# A nanobody at the N-terminal helix of an NADH dehydrogenase

Our target was an NADH dehydrogenase from Nitrososphaerota, possibly just one domain of it: MSTKREDILDVAYFIRDELGYDHAESVAGVDYPDSKEIEIVYHLSSYTDEQKESQILSLATRVPREDIPHPGKDRSRTPTLRDVFYSVEFHERECFEMFGVYFEGHPDNRRLLLPEDWADIPPFRKDFKIKGR

And here is the nanobody we began with: QVQLVESGGGLVQPGGSLRLSCAASGSSLSDYHVGWYRQAPGEQRESVASMFTDGSTKYADSVKGRFTISRDNAKNTVALQMNSLKPEDTAVYYCHAAYLNDDDARHYWGQGTQVTVSS

Modelled complex:
Amino acid sequence: MSTKREDILDVAYFIRDELGYDHAESVAGVDYPDSKEIEIVYHLSSYTDEQKESQILSLATRVPREDIPHPGKDRSRTPTLRDVFYSVEFHERECFEMFGVYFEGHPDNRRLLLPEDWADIPPFRKDFKIKGR
Amino acid sequence: QVQLVESGGGLVQPGGSLRLSCAASGSSLSDYHVGWYRQAPGEQRESVASMFTDGSTKYADSVKGRFTISRDNAKNTVALQMNSLKPEDTAVYYCHAAYLNDDDARHYWGQGTQVTVSS
């Protein structure tokens, strides 16, 4: 299911508190260069409701995709879900680093995997090119 | 777009009753999870009562047996019957509606109505 980024925090709280999906298994980024969007997908499960065992709920939002990314300073941003699902902290950092999406309010908005001086296009975007290839 | 407007709040003595109503416009609530939340000064907003699309209900432990949520799809309204009111029920009460399907997740809040339980 998809929602607007301005609604995702409240929708995430509803899914956790009222529907009982209290854990995020993963966070995935999807690059859509043609529509100028990056999609963020949260895969949600329940640790506390045995009736939801093995049930995964997908919650997604889209952010603007900048042709020249300036992560943390451009429109490619969405609220962090770290306070809703504590397990997303590392996964959101990976999305920030690999797609250039900034998670507002995230406790550690810094690169984890890429070299500190990496300034080129985020490596998981579809327009990323390795030189000479 | 759905707009939600609450009514029926006010001042009531302990042990009294109130009925809150939430009128929706812009879309039918029949496919929505609906509910009532409340927020006391200095506290976080909390769920009070919910009615899911399948008609099942959920209540906060503090209101079970005293509060009843209902919906009227023909009038496009949601109601909260509040009986045996206590001072700790004093709060702003908000109507909430959530539309969740395979494609979309949307939610809407009302502006709130004040309930004050005081002798």
């Amino acid at each position: 299911m998809s929602t607007k980024r301005e609604d995702i925090l409240d929708v995430a709280y509803f899914i956790r508190d009222e529907l009982g999906y209290d854990h995020a298994e993963s966070v995935a980024g999807v690059d859509y260069p043609d529509s100028k969007e990056i999609e963020i997908v949260y895969h949600l499960s329940s640790y506390t409701d045995e009736q939801k065992e093995s049930q995964i709920l997908s919650l997604a939002t889209r952010v603007p995709r900048e042709d020249i990314p300036h992560p943390g300073k451009d429109r490619s941003r969405t609220p962090t879900l770290r306070d809703v699902f504590y397990s997303v902290e590392f996964h959101e950092r990976e999305c920030f680093e690999m797609f250039g999406v900034y998670f507002e309010g995230h406790p550690d908005n810094r690169r984890l995997l890429l070299p500190e001086d990496w300034a080129d296009i985020p490596p998981f975007r579809k327009d990323f090119k390795i030189k000479g290839r | 777009q759905v707009q939600l407007v609450e009514s029926g709040g006010g001042l009531v003595q302990p042990g009294g009753s109130l009925r809150l109503s939430c009128a929706a416009s812009g879309s039918s609530l029949s496919d929505y999870h609906v509910g009532w939340y409340r927020q006391a000064p200095g506290e976080q907003r909390e769920s009070v009562a919910s009615m899911f699309t399948d008609g099942s209900t959920k209540y906060a432990d503090s209101v079970k047996g005293r509060f009843t949520i209902s919906r009227d799809n023909a009038k496009n309204t949601v109601a909260l019957q509040m009986n045996s009111l206590k001072p700790e029920d004093t709060a702003v009460y908000y109507c909430h509606a959530a539309y969740l399907n395979d494609d979309d997740a949307r939610h809407y809040w009302g502006q709130g109505t004040q309930v004050t339980v005081s002798s």

The site lay at the target's N-terminus, where a loop, M1 to T3, led into a helix. That helix offered greasy side chains, V11, F14 and L19, among the acids D7, D10, D17 and E18. The binder's CDR3 ran along the loop and reached the helix, its H33, H96, A98 and L100 gathered around target F14, and its CDR2 met the helix's far end.

Numbering runs sequentially along each chain, not by an antibody scheme. Every structure and every effect on binding you will hear about was computed, not measured. Each mutant was compared with the best design so far, which I'll call the reference.

## CDR3 and the face of the helix

We began with D104S and A105L, and predicted affinity decreased sharply. Binder D104 had only grazed the target, but A105 had rested on target M1 while its backbone hydrogen-bonded to S2 and T3. The mutant could not be placed reliably. Perhaps leucine was too bulky for so close an approach.

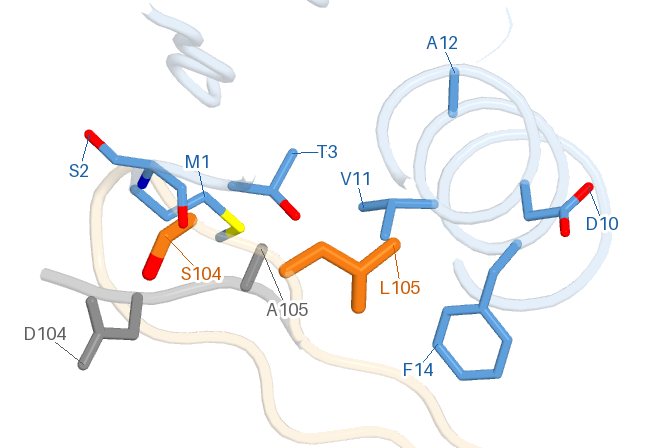
A105L and D104S, laid onto the reference pose near target M1, S2, T3 and V11, with old side chains gray, new ones orange and target residues blue. Each close-up shows one of several predicted models, with close polar atoms joined by dashes; a bond that most other predictions lack is treated as absent in the text.

S50R with L100F also ranked far lower. Binder S50, in CDR2, had hydrogen-bonded to target E18, and L100 had lain against M1 and F14. Arginine near a glutamate sounds attractive, but both edits added bulk, and no dependable pose emerged to tell us which was responsible.

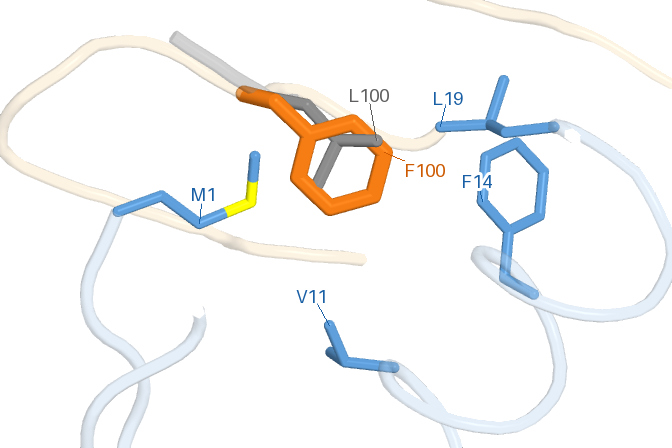
L100F beside target M1, V11, F14 and L19.

H96M with D104L was predicted to boost binding greatly. Methionine kept the histidine's contact with target F14, and a flexible, nonpolar side chain plausibly suited that ring better. Position 104 still hardly touched anything. Elsewhere, binder Y37 and K58 engaged target E18 and L100 reached I15, while H107 let go of D7 and V11. Both edits went into the new reference.

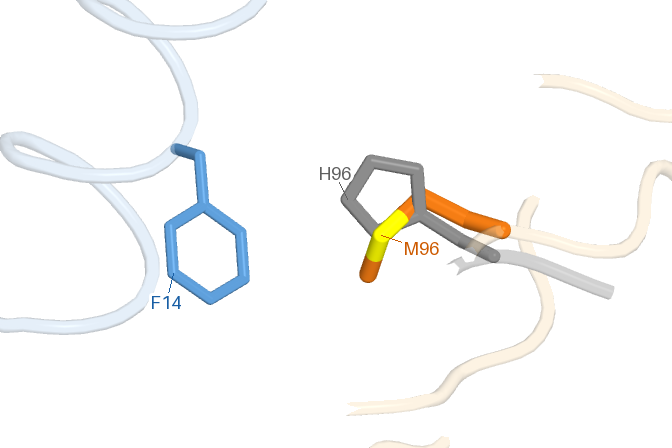
H96M beside target F14.

Next came L104D, restoring the aspartate, and H107L. Predicted affinity increased. Binder H107 had been lying against target D10 and F14; leucine kept both and added V11, a natural partner for a hydrocarbon side chain. Binder R106 also formed a salt bridge with target D7, though L100 lost I15. With position 104 still peripheral, I suspect the leucine mattered more, but we carried both edits forward.

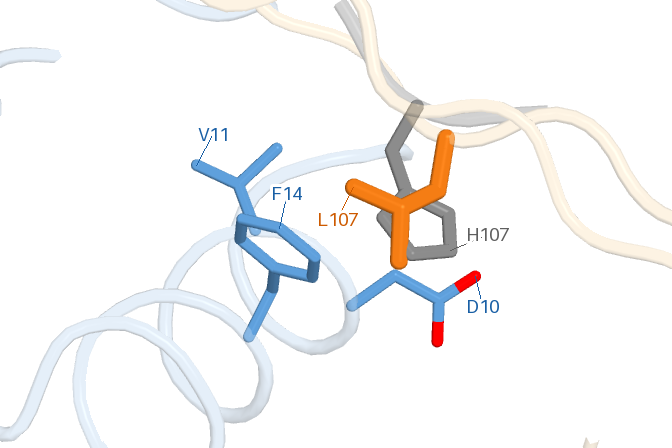
H107L beside target D10, V11 and F14.

## Around E18 and the N-terminal loop

The mutant with H33Y and D103S was expected to be a much weaker binder. In CDR1, tyrosine kept the histidine's contact with target F14 and added a hydrogen bond to E18. S103 made a backbone bond to target S2, which the aspartate had only brushed. But binder R106 lost its salt bridge to D7, so those local gains may have come at a price.

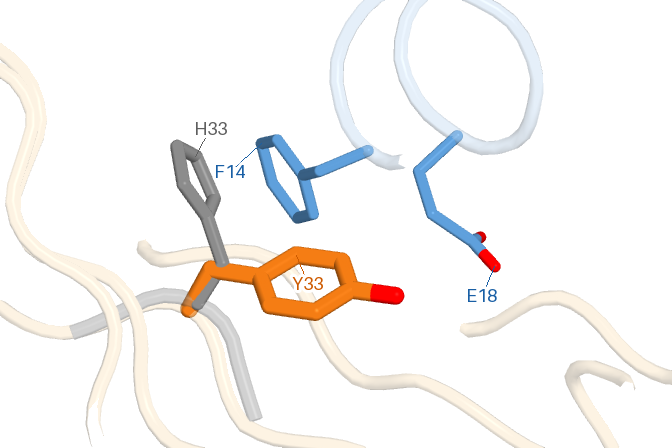
H33Y beside target F14 and E18.

S50D with F52M was far inferior by the score. Where binder S50 had offered target E18 a hydrogen bond, aspartate put one negative charge beside another. Binder F52 had covered both E18 and L19, whereas methionine reached only L19. The bridge from R106 to D7 disappeared too. Repulsion and thinner packing were both plausible costs.

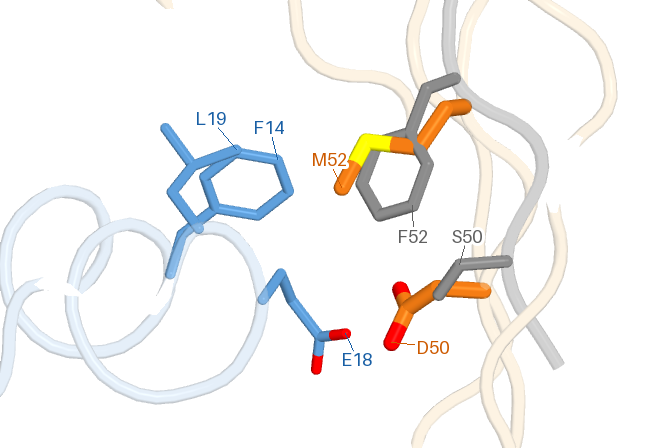
F52M and S50D near target F14, E18 and L19.

With A98R and D102M, predicted affinity fell steeply. Binder A98 had sat against target F14, and D102 had made a backbone bond to S2. The mutant had no trustworthy pose, so I can only suggest that a long, charged arginine fitted badly where a methyl group had met the ring.

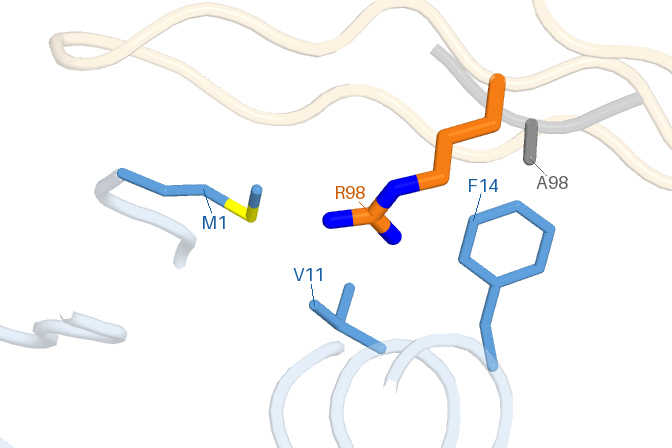
A98R near target M1, V11 and F14.

S50G with D102S ranked lower. Glycine removed the binder's hydroxyl at 50, and with it a hydrogen bond to target E18. The backbone at 102 switched from target S2 to M1, and R106 again parted from D7. Losing those two polar contacts with the helix could explain the drop.

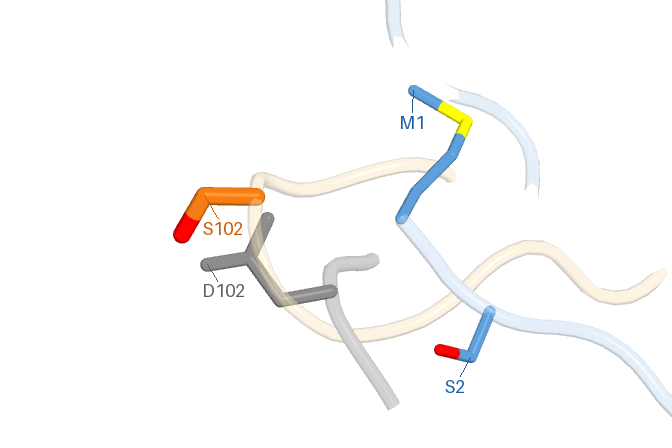
D102S beside target M1 and S2.

D103K with A105S was expected to make a stronger binder. Serine gave up alanine's packing on target M1, but kept V11 and the backbone bonds to S2 and T3, and added a hydrogen bond to the backbone of S2. Binder N101 took over a backbone pairing with S2 from D102. Lysine stayed at the fringe, although its charge may have suited this acidic site. This pair gave us the new reference.

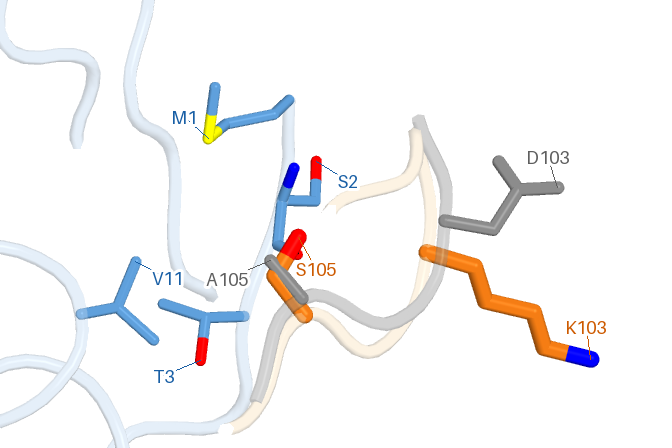
A105S and D103K beside target M1, S2, T3 and V11.

## The ring around F14

A98W with D104F was predicted to diminish binding severely, and left no convincing pose. Binder D104 had only skimmed target S2 and T3, whereas A98 had been right against F14. Tryptophan might stack on a phenylalanine given room, but here it probably had none.

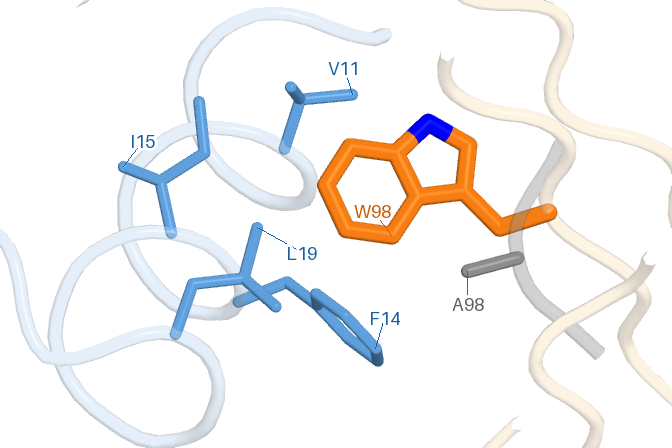
A98W near target V11, F14, I15 and L19.

K58Y with A98L ranked far lower. In CDR2, tyrosine leaned on target E18 but lost the lysine's hydrogen bond to the backbone of D17. L98 still touched target F14, and binder F52 now did too, but L100 lost that contact and S105 lost V11 and its bond to T3. The larger residue at 98 may have displaced its neighbors.

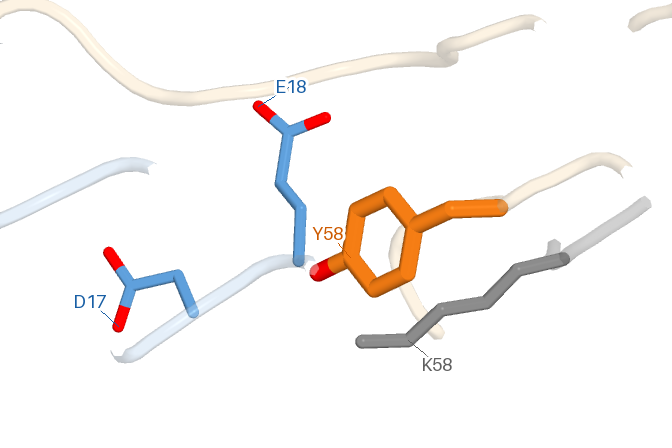
K58Y beside target D17 and E18.

For H33N with L100Q, predicted affinity dropped a long way, and the pose became uncertain. Both original binder residues had touched target F14, with L100 also covering M1. Putting amides at both positions probably left that greasy patch poorly matched.

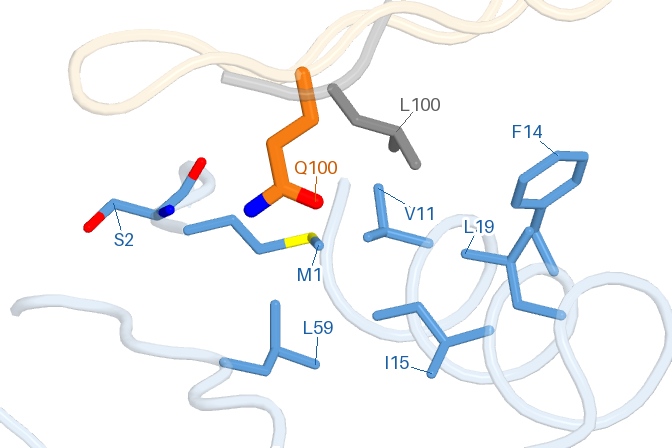
L100Q, laid onto the reference pose near target M1, V11, F14 and L19.

H33N then returned with D104S, and the mutant ranked about level with the reference, which we kept. Asparagine still touched target F14, and serine, like aspartate, just grazed S2 and T3. Notice what that suggested: with both edits tolerated here, L100Q was the likely problem in the previous mutant, and A105L, less directly, in our first.

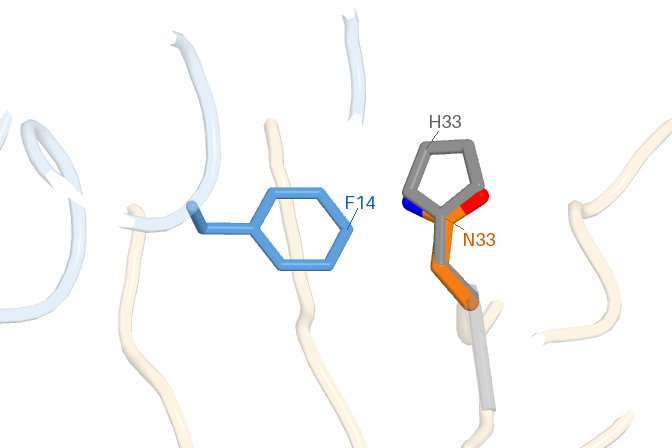
H33N beside target F14.

H33Y with K103S was inferior by the score. This time tyrosine touched target F14 and L19, while position 103 remained marginal, so the contacts offered no clear explanation. Both tyrosine mutants had also carried serine at 103, which kept us from blaming the ring alone.

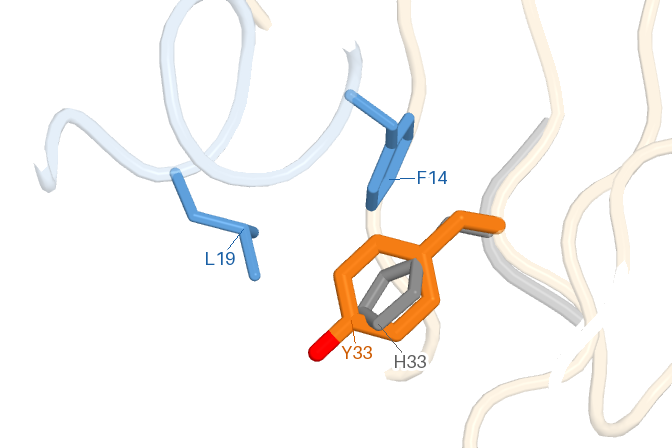
H33Y beside target F14 and L19.

## CDR3 along D7, V11 and F14

D102N with R106W was predicted to weaken binding greatly. Binder R106 had packed against target D7 and paired with its charge; neutral tryptophan made only glancing contact with D7 and V11. The backbone bond at 102 moved from target S2 to M1, and binder W109 gained a hydrogen bond to D10. That apparently did not make up for the salt bridge.

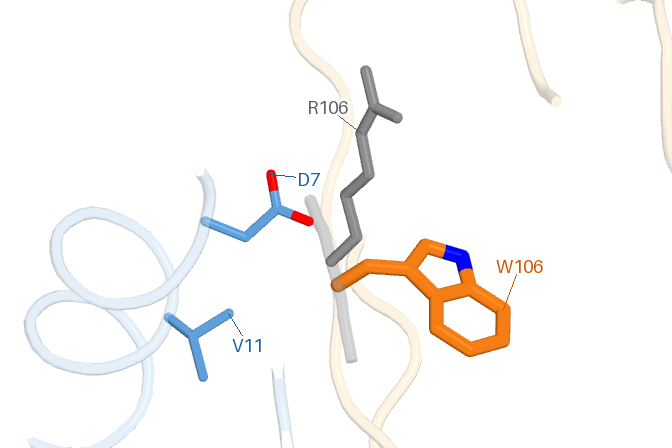
R106W near target D7 and V11.

S105N with L107N ranked far lower, with no reliable pose. Binder S105 had fitted closely against target S2, T3 and V11, and L107 had spanned D10, V11 and F14. Asparagine may have been too large at the first position, too polar at the second, or both.

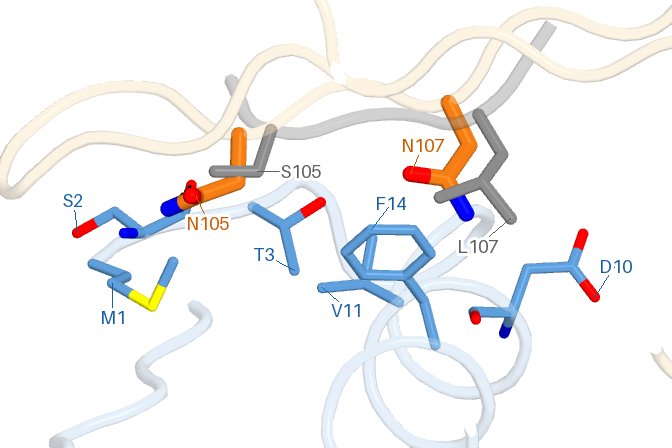
S105N and L107N near target M1, S2, T3, D10, V11 and F14.

A98L with D104N was expected to be a far weaker binder. Position 104 stayed peripheral and L98 touched target F14, but once again binder L100 lost F14 and S105 lost its bond to T3. Binder Y37 also lost its bond to E18. Seeing similar disruption with two different partner edits strengthened the case that leucine crowded position 98.

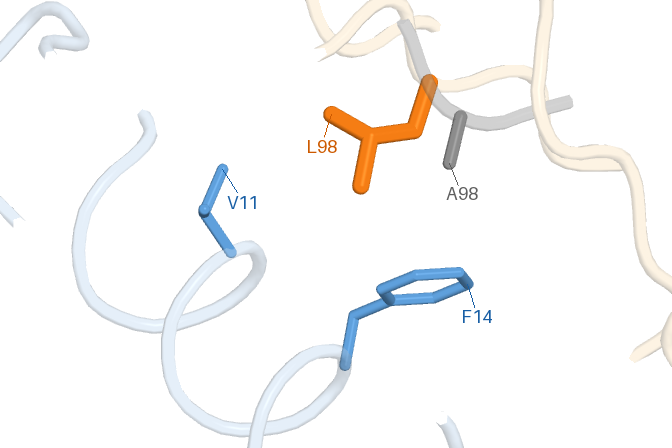
A98L beside target V11 and F14.

K103F with L107Y brought a large decrease in predicted affinity, and no pose we could trust. Binder K103 had scarcely met the target, while L107 had nestled against D10, V11 and F14. A rigid tyrosine may not have fitted there, though the phenylalanine and the lost charge could also have contributed.

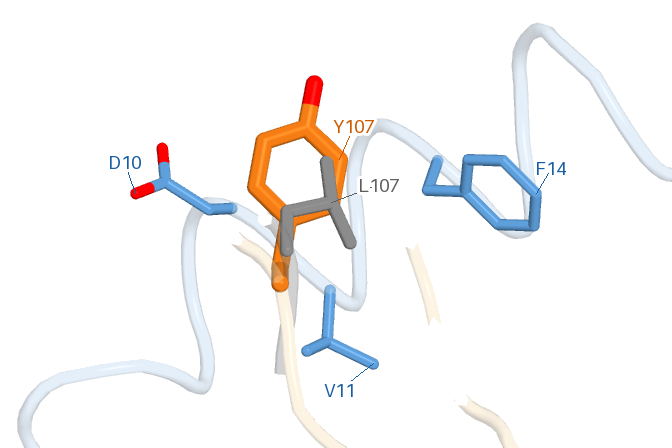
L107Y near target D10, V11 and F14.

## What the site wants

The best design overall carried H96M, D103K, A105S and H107L. It ranked far higher than the start, with a confidently predicted interface: QVQLVESGGGLVQPGGSLRLSCAASGSSLSDYHVGWYRQAPGEQRESVASMFTDGSTKYADSVKGRFTISRDNAKNTVALQMNSLKPEDTAVYYCMAAYLNDKDSRLYWGQGTQVTVSS

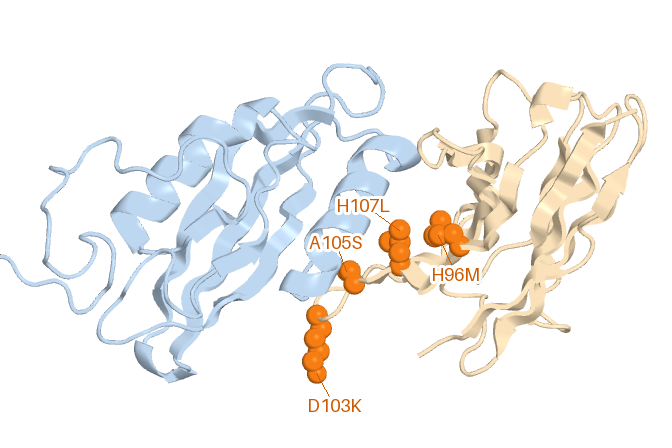
The final complex, with the target pale blue, the binder pale orange and side chains that differ from the start as orange spheres.

So what should you take away? Edits came in pairs, so these lessons are inferences. Around target F14 and V11, the predictions favored nonpolar side chains of modest size: methionine at binder position 96, leucine at 100 and 107, and just alanine at 98. Position 33 accepted histidine or asparagine.

Along the target's N-terminal loop, they favored CDR3 backbone hydrogen bonds, helped by a small serine at 105. Positions 103 and 104 made little side-chain contact, and 104 took aspartate or serine.

For the target's acids, they favored arginine at binder position 106 opposite D7, lysine at 58 by the backbone of D17, and hydroxyls from Y37, S47 and S50 around E18, with F52 covering E18 and L19.

And they argued against enlarging 98 or 105, putting amides or aromatic rings at 100 or 107, replacing the serine at 50, especially with a charged residue, or giving up the salt bridge to D7.